Substitutions in a minibinder against a phage gp6-like head-tail connector protein

The site on this target, a phage gp6-like head-tail connector protein, posed a problem of mixed chemistry. Its helices displayed aliphatic side chains and a tyrosine among acids, amides and serines, and any polar group that a binder covered would have to give up some of its water.

The target sequence was: MDELLKEFKARMKIYHSSEDDNLKMILAASKEEIQSLVGMFDLTEYPRGKELIFERGRYAYNDQLEYFYPNFQESILNISIDLMSAGEDNGN

The starting design, an 86-residue minibinder, was: RKITREEFSDAAYSAFDDVEIKYGIDEDTLDSIIENLVDKLFELFGDDDDDDEDEISEENYEKAKKMVKIARARLRRLLERQRALQ

This is the structural model for those sequences.
Amino acid sequence: MDELLKEFKARMKIYHSSEDDNLKMILAASKEEIQSLVGMFDLTEYPRGKELIFERGRYAYNDQLEYFYPNFQESILNISIDLMSAGEDNGN
Amino acid sequence: RKITREEFSDAAYSAFDDVEIKYGIDEDTLDSIIENLVDKLFELFGDDDDDDEDEISEENYEKAKKMVKIARARLRRLLERQRALQ
């Protein structure tokens, strides 16, 4: 989480620590939501999934979360399909 | 017998029709999603023969249908989240 927060702050150009607790909450909610939608994945192994986590976090931070889903619904579903196909051998 | 890409694509569009009607998803976005889904499933389950690359066996068609149902359920979940945030 701390490394994920560091990357997120760099992407957002946030150079102070006063919002770190809020940003961690946003990132945790984003990670849980994205993985519930597309399936579990390793953030270091699947950059497209990590990008979704960051983008949802950015939309949430800017109080624009209602626009994230229509803007990213195709990407989310495509990633979900990719993760399903990768897990075919594991689940049947 | 084998199922052609066109037959499967038609079935996939039909399976997603109730989602489009209920949630009013943008038609171009839904078309892109379904096209990518069909492409991926034929890449996974397609026949190795050059001339029959756009066909899948009936056995693999049943596997592909299960994945379409999962994708449909996930799209429904996404659209429900969108409505909840309005």

The binder met the site with its third and fourth helices, and each candidate was made from the running best. All structures, and the effect of every substitution, were inferred from computational predictions rather than measured.

Candidate 1 carried Arg74→Leu in the binder's fourth helix, where the arginine had hydrogen-bonded to target Ser80 and the backbone of target Val38. Given this substitution, the variant was expected to surpass the starting design in binding, and it became the running best. The leucine lay against target Leu37, Ile76 and Leu77, suggesting that covering this hydrophobic patch was worth more than the hydrogen bonds.

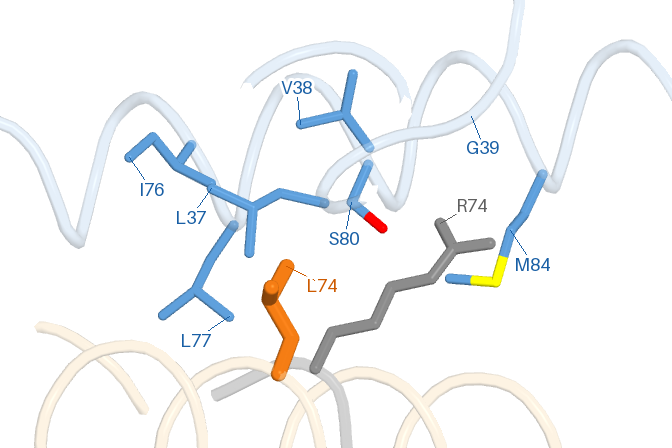
Arg74→Leu, with the old side chain in gray, the new one in orange, and target residues including Leu37, Ile76, Leu77 and Ser80 in blue. In every panel, a dashed line is a polar contact in that particular model; the description keeps to bonds found in a majority of the models.

Candidate 2 carried Leu75→Ala at the neighboring binder position, which had rested on target Leu77. The variant showed greatly reduced predicted binding and was set aside. No reliable bound arrangement emerged, so its contacts could not be read, but alanine was probably too short to replace the leucine's packing.

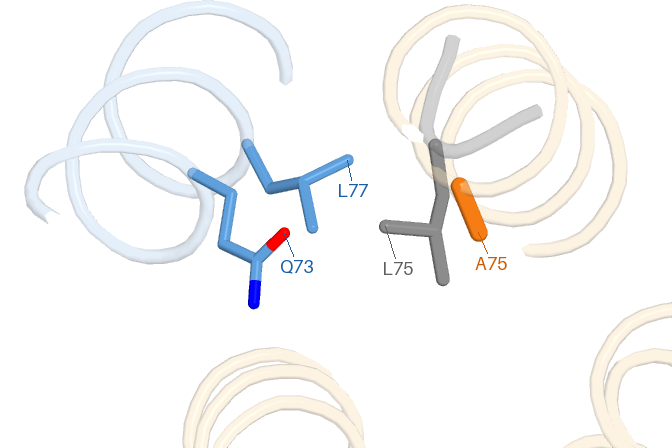
Leu75→Ala near target Gln73 and Leu77, with the variant laid onto the earlier design's pose.

Candidate 3 combined Ala71→Thr and Arg81→Ile in the fourth helix. The alanine had grazed target Leu77 and Ile81, while the arginine had lain against target Tyr69 and formed a salt bridge with target Glu33. Its predicted affinity came out ahead of the running best, and both substitutions were kept. The threonine now packed against target Ile81, and the new isoleucine held target Tyr69 without the salt bridge. Closer nonpolar packing may have helped, though neither change could be credited alone.

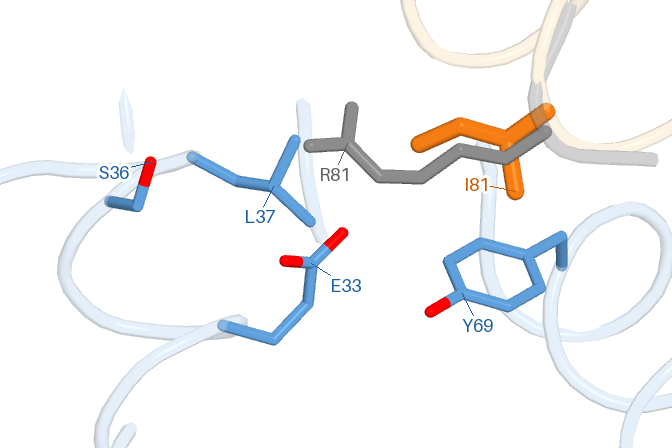
Arg81→Ile with target Glu33, Ser36, Leu37 and Tyr69.

Candidate 4 paired Phe45→Leu, at a third-helix position that had brushed target Glu88, with Ile81→Ala, at the binder position lying on target Tyr69. It was expected to fall far short of the running best in binding and was dropped. The leucine made no lasting target contact, the alanine still reached Tyr69, and binder Leu44, Thr71 and Leu75 each lost some packing. The smaller side chains may have covered the tyrosine less well or loosened the binder's own helices.

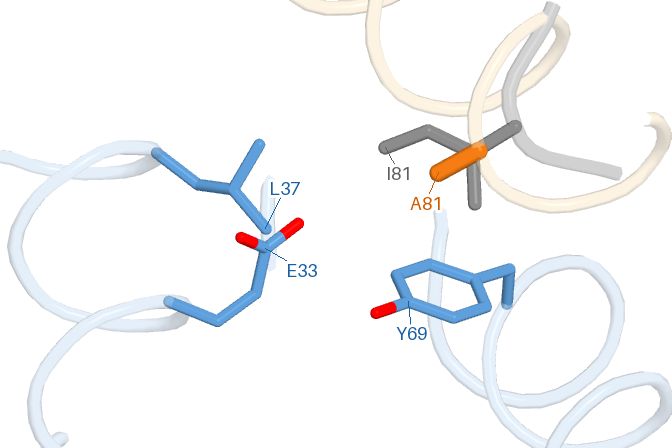
Ile81→Ala with target Glu33, Leu37 and Tyr69.

Candidate 5 carried Ile70→Thr, at a fourth-helix position touching target Met84. The variant showed essentially unchanged predicted binding, and the running best stood. Threonine kept the same contact, so a smaller, partly polar side chain seemed sufficient there.

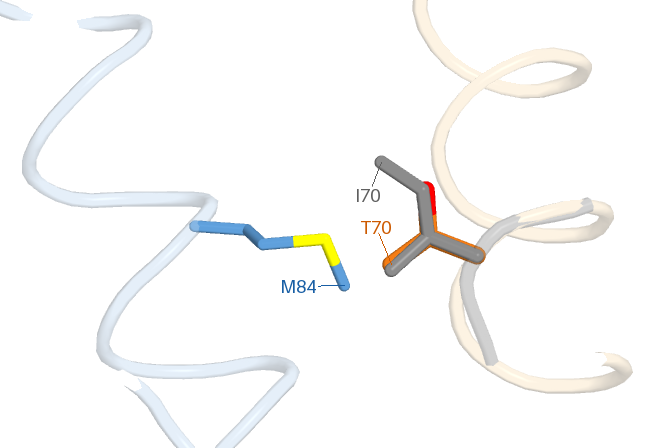
Ile70→Thr beside target Met84.

Candidate 6 joined Lys40→Arg in the third helix with Leu85→Glu near the end of the fourth. The lysine had touched target Ile81 and paired with target Asp82, and the leucine had covered target Leu65, Glu66 and Tyr69. Its computed affinity came out behind, and it was not kept. Arginine preserved the lysine's contacts, whereas glutamate left Leu65 and Tyr69 and sat close to Glu66. Lost packing and repulsion between the acids were the likelier causes.

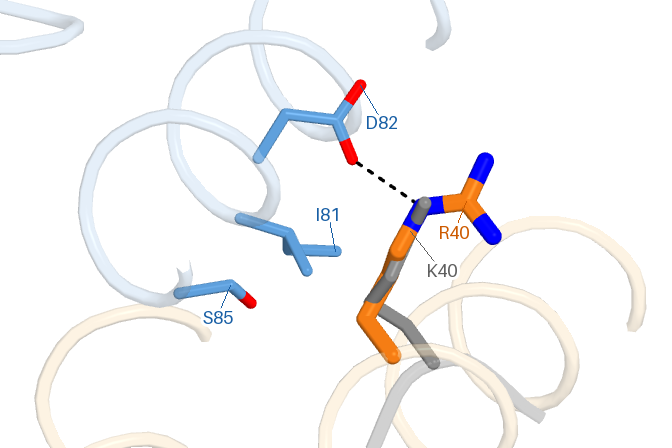
Lys40→Arg with target Ile81, Asp82 and Ser85.

Candidate 7 carried Ile25→Val, in a binder loop that had skimmed target Gln73, and Leu74→Asn, at the position covering target Leu37 and Leu77. Given these substitutions, it was expected to bind less well than the running best, which stayed in place. Valine had no stable contact, and asparagine exchanged the packing for a hydrogen bond to target Ser80, apparently a poor trade.

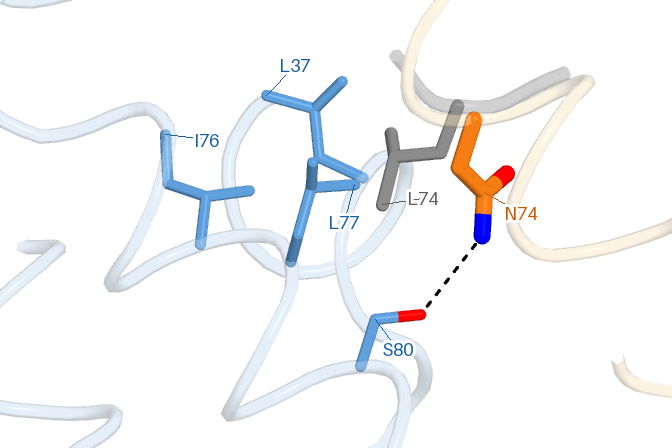
Leu74→Asn with target Leu37, Ile76, Leu77 and Ser80.

Candidate 8 put Lys63→Glu and Leu74→Glu into the fourth helix. The lysine had just reached target Glu88, and the leucine had sat on target Leu37 and Leu77. The variant showed reduced binding in the prediction and was discarded. Binder Glu63 found no steady partner, binder Glu74 hydrogen-bonded to target Ser80, and binder Lys40 lost its salt bridge. A carboxylate beside the hydrophobic patch was probably costly, as was perhaps the extra negative charge near an acidic target.

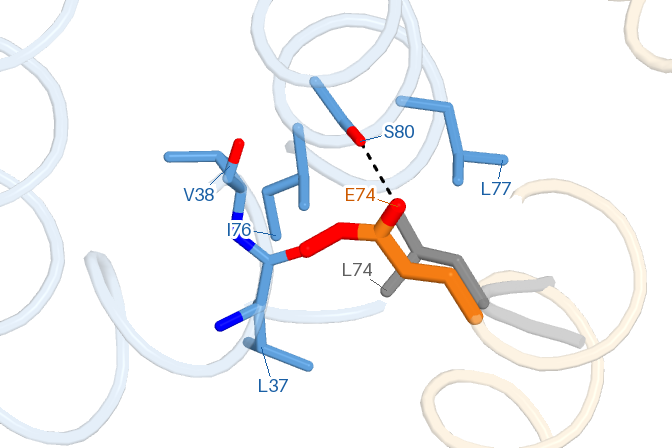
Leu74→Glu with target Leu37, Val38, Ile76, Leu77 and Ser80.

Candidate 9 combined Gln82→Phe and Leu85→Arg in the fourth helix. The glutamine had touched target Pro70, and the leucine target Leu65, Glu66 and Tyr69. Set against the running best, its predicted affinity came out far behind, and neither change was retained. The binder could not be placed with confidence, leaving no contacts to show whether the bulky ring, the loss of leucine or both were responsible.

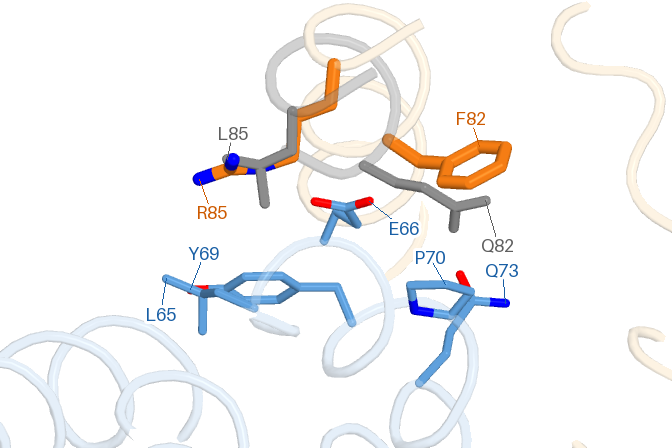
Gln82→Phe and Leu85→Arg with target Leu65, Glu66, Tyr69, Pro70 and Gln73.

Candidate 10 carried Leu74→Ser and Leu75→Arg. Both leucines had met target Leu77, with the first also touching target Leu37 and the second target Gln73. The variant was expected to bind far more weakly than the running best and was dropped. Its placement on the target was uncertain, plausibly because the middle of the binder's hydrophobic face had turned polar.

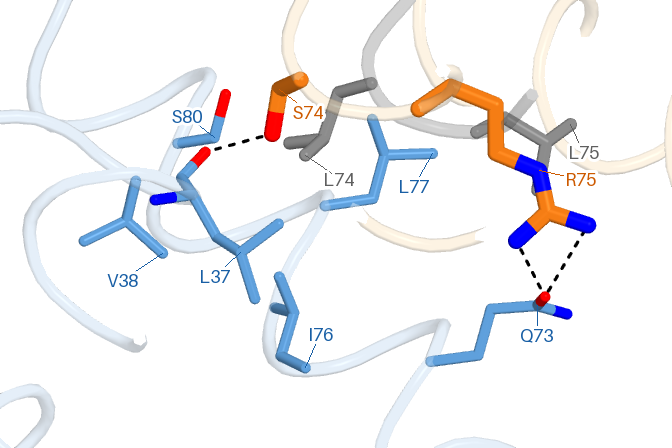
Leu74→Ser and Leu75→Arg with target Leu37, Gln73, Ile76, Leu77 and Ser80.

Candidate 11 paired Ile25→Leu in the loop with Arg77→His in the fourth helix. The isoleucine had lightly touched target Gln73, while the arginine had hydrogen-bonded to target Ser36 and leaned on target Leu37. The variant showed about the same predicted binding, so the running best was retained. Leucine made no steady contact and histidine only grazed Leu37. Either the arginine's bonds contributed little, or new contacts from binder Gln82 to target Tyr69 and Gln73 compensated.

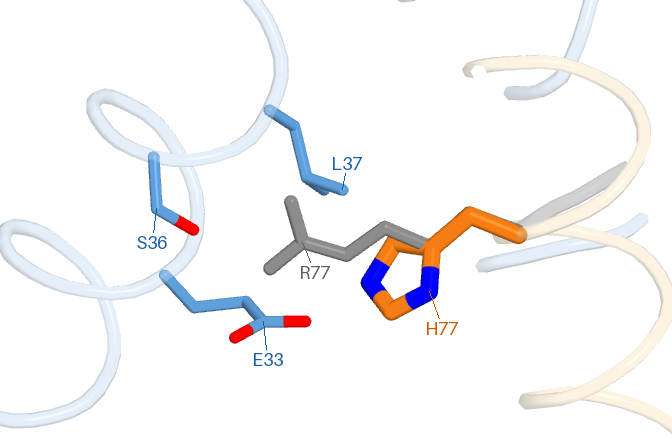
Arg77→His with target Glu33, Ser36 and Leu37.

Candidate 12 carried Ser32→Thr, at a third-helix position hydrogen-bonded to target Glu74, and Leu75→Lys, at the position against target Gln73 and Leu77. Its modelled affinity came out far behind, and it was set aside. No dependable complex was obtained. The threonine's part was unresolved, but the result fitted the earlier signs that binder position 75 needed a sizeable nonpolar side chain.

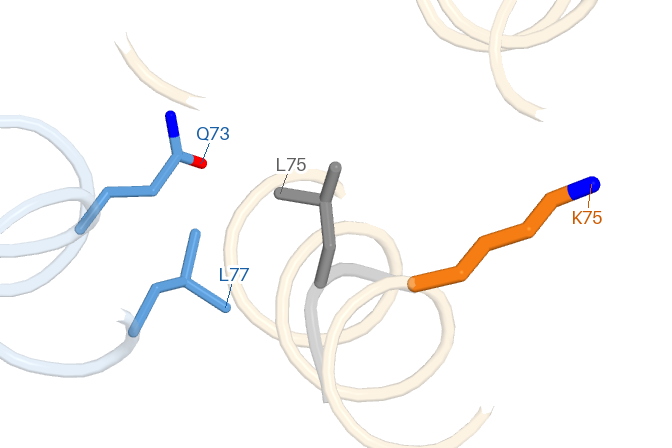
Leu75→Lys near target Gln73 and Leu77, with the variant laid onto the earlier design's pose.

Candidate 13 combined Asn36→Lys in the third helix with Gln82→Met in the fourth. The asparagine had hydrogen-bonded to target Asn78, and the glutamine had rested on target Pro70. Given this pair, the variant was expected to surpass the running best in binding by a wide margin, and it took its place. The lysine lay along target Asn78 and Ile81 and took over the salt bridge to target Asp82 from binder Lys40. Methionine covered target Tyr69 as well as Pro70. Binder Gly24 and Ile25 also engaged target Gln73, while binder Ser32 lost its hydrogen bond. Both long, flexible side chains plausibly added packing, but their shares could not be separated.

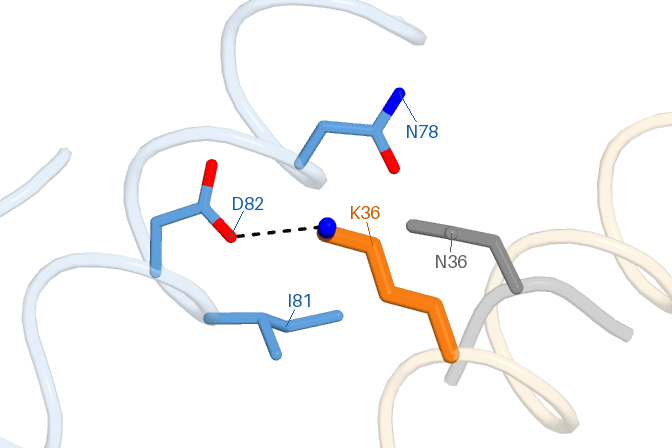
Asn36→Lys with target Asn78, Ile81 and Asp82.

Candidate 14 carried Ile25→Met and Leu74→Arg. The loop isoleucine had packed against target Gln73, and the leucine against target Leu37, Ile76 and Leu77. The variant showed reduced predicted binding and was not kept. Methionine maintained the loop contact. Arginine touched Leu37 and recovered its hydrogen bonds to target Val38 and Ser80, but no longer met Ile76 or Leu77. That was the likely cost, in agreement with candidate 1.

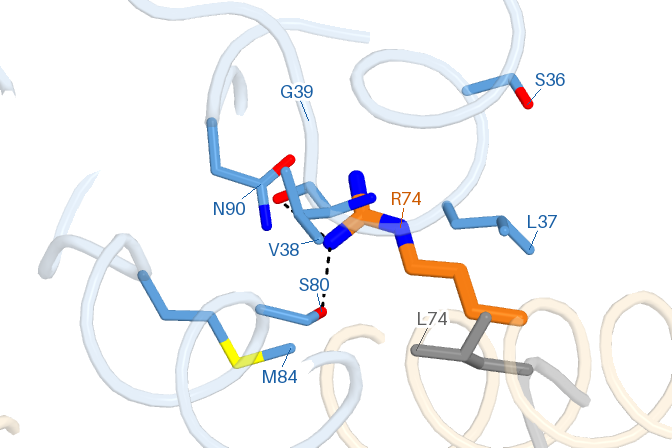
Leu74→Arg with target residues including Leu37, Val38 and Ser80.

Candidate 15 joined Leu44→Ala in the third helix with Leu85→Glu. The first leucine had touched target Met84 and Ser85, and the second target Leu65, Glu66 and Tyr69. Its computed affinity came out far behind the running best, which stood. Alanine scarcely reached target Ser85, and glutamate met only target Glu66. The loop's contacts with target Gln73 disappeared too. Stripping nonpolar packing from both ends of the interface probably accounted for the decline.

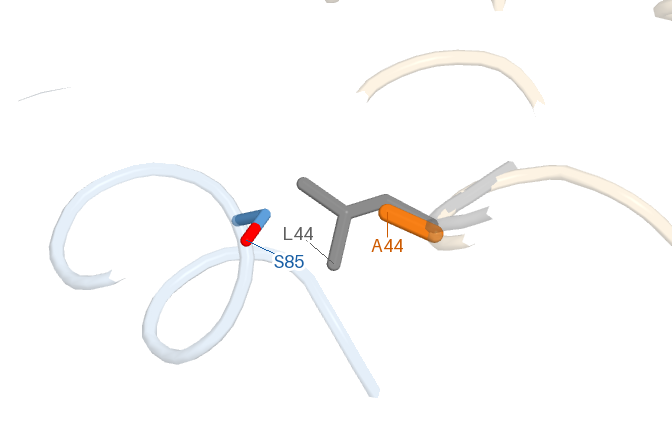
Leu44→Ala near target Ser85, with the old binder laid onto the new pose.

Candidate 16 carried Gly46→Ser in the loop after the binder's third helix, where glycine had made no stable target contact. The variant was expected to fall far short of the running best in binding and was discarded. Serine made no such contact either, so local contacts did not explain the result. Farther away, binder Gly24, Ile25 and Thr29 lost contacts while binder Ser32, Lys40 and Ile70 gained some. Glycine may have allowed a backbone turn that positioned the helices.

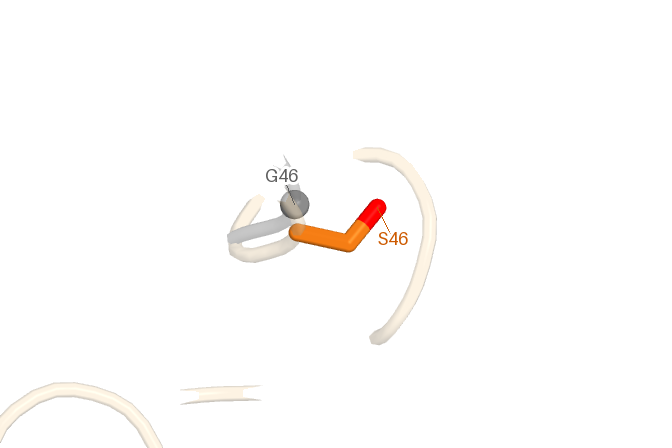
Gly46→Ser, with the old binder laid onto the new pose and no target residue near enough to be drawn.

The best design overall was candidate 13, predicted to bind far better than the start. It carried Asn36→Lys, Ala71→Thr, Arg74→Leu, Arg81→Ile and Gln82→Met.

Its sequence was: RKITREEFSDAAYSAFDDVEIKYGIDEDTLDSIIEKLVDKLFELFGDDDDDDEDEISEENYEKAKKMVKITRALLRRLLEIMRALQ

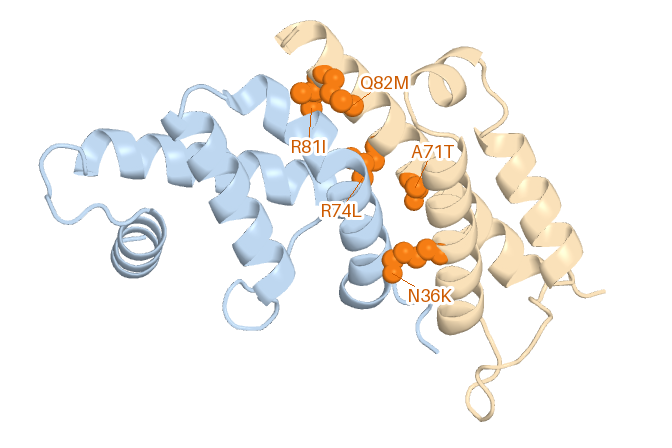
The whole final complex, with the target in pale blue, the binder in pale orange and the side chains that differ from the start as orange spheres.

The predictions favored a continuous nonpolar face on the binder's fourth helix. At its center, binder Leu74, Leu75 and the unvaried Leu78 covered target Leu37, Ile76 and Leu77, and toward its end binder Ile81, Met82 and Leu85 gathered around target Tyr69. On the third helix, the favored design had Lys36 reaching across target Ile81 to target Asp82, and Leu44 against target Met84 and Ser85. Single substitutions supported leucine at binder positions 74 and 75, whereas the preferences at 36, 44, 71, 81, 82 and 85 rested on paired changes. Binder position 70 tolerated threonine, and 77 appeared to tolerate histidine.

The predictions disfavored polar or charged side chains at binder position 74, even those that hydrogen-bonded to target Ser80, and small or charged ones at 75. They also went against candidates with a charge of either sign at binder position 85 or alanine at 44 or 81, and they favored keeping binder Gly46, although it lay away from the target.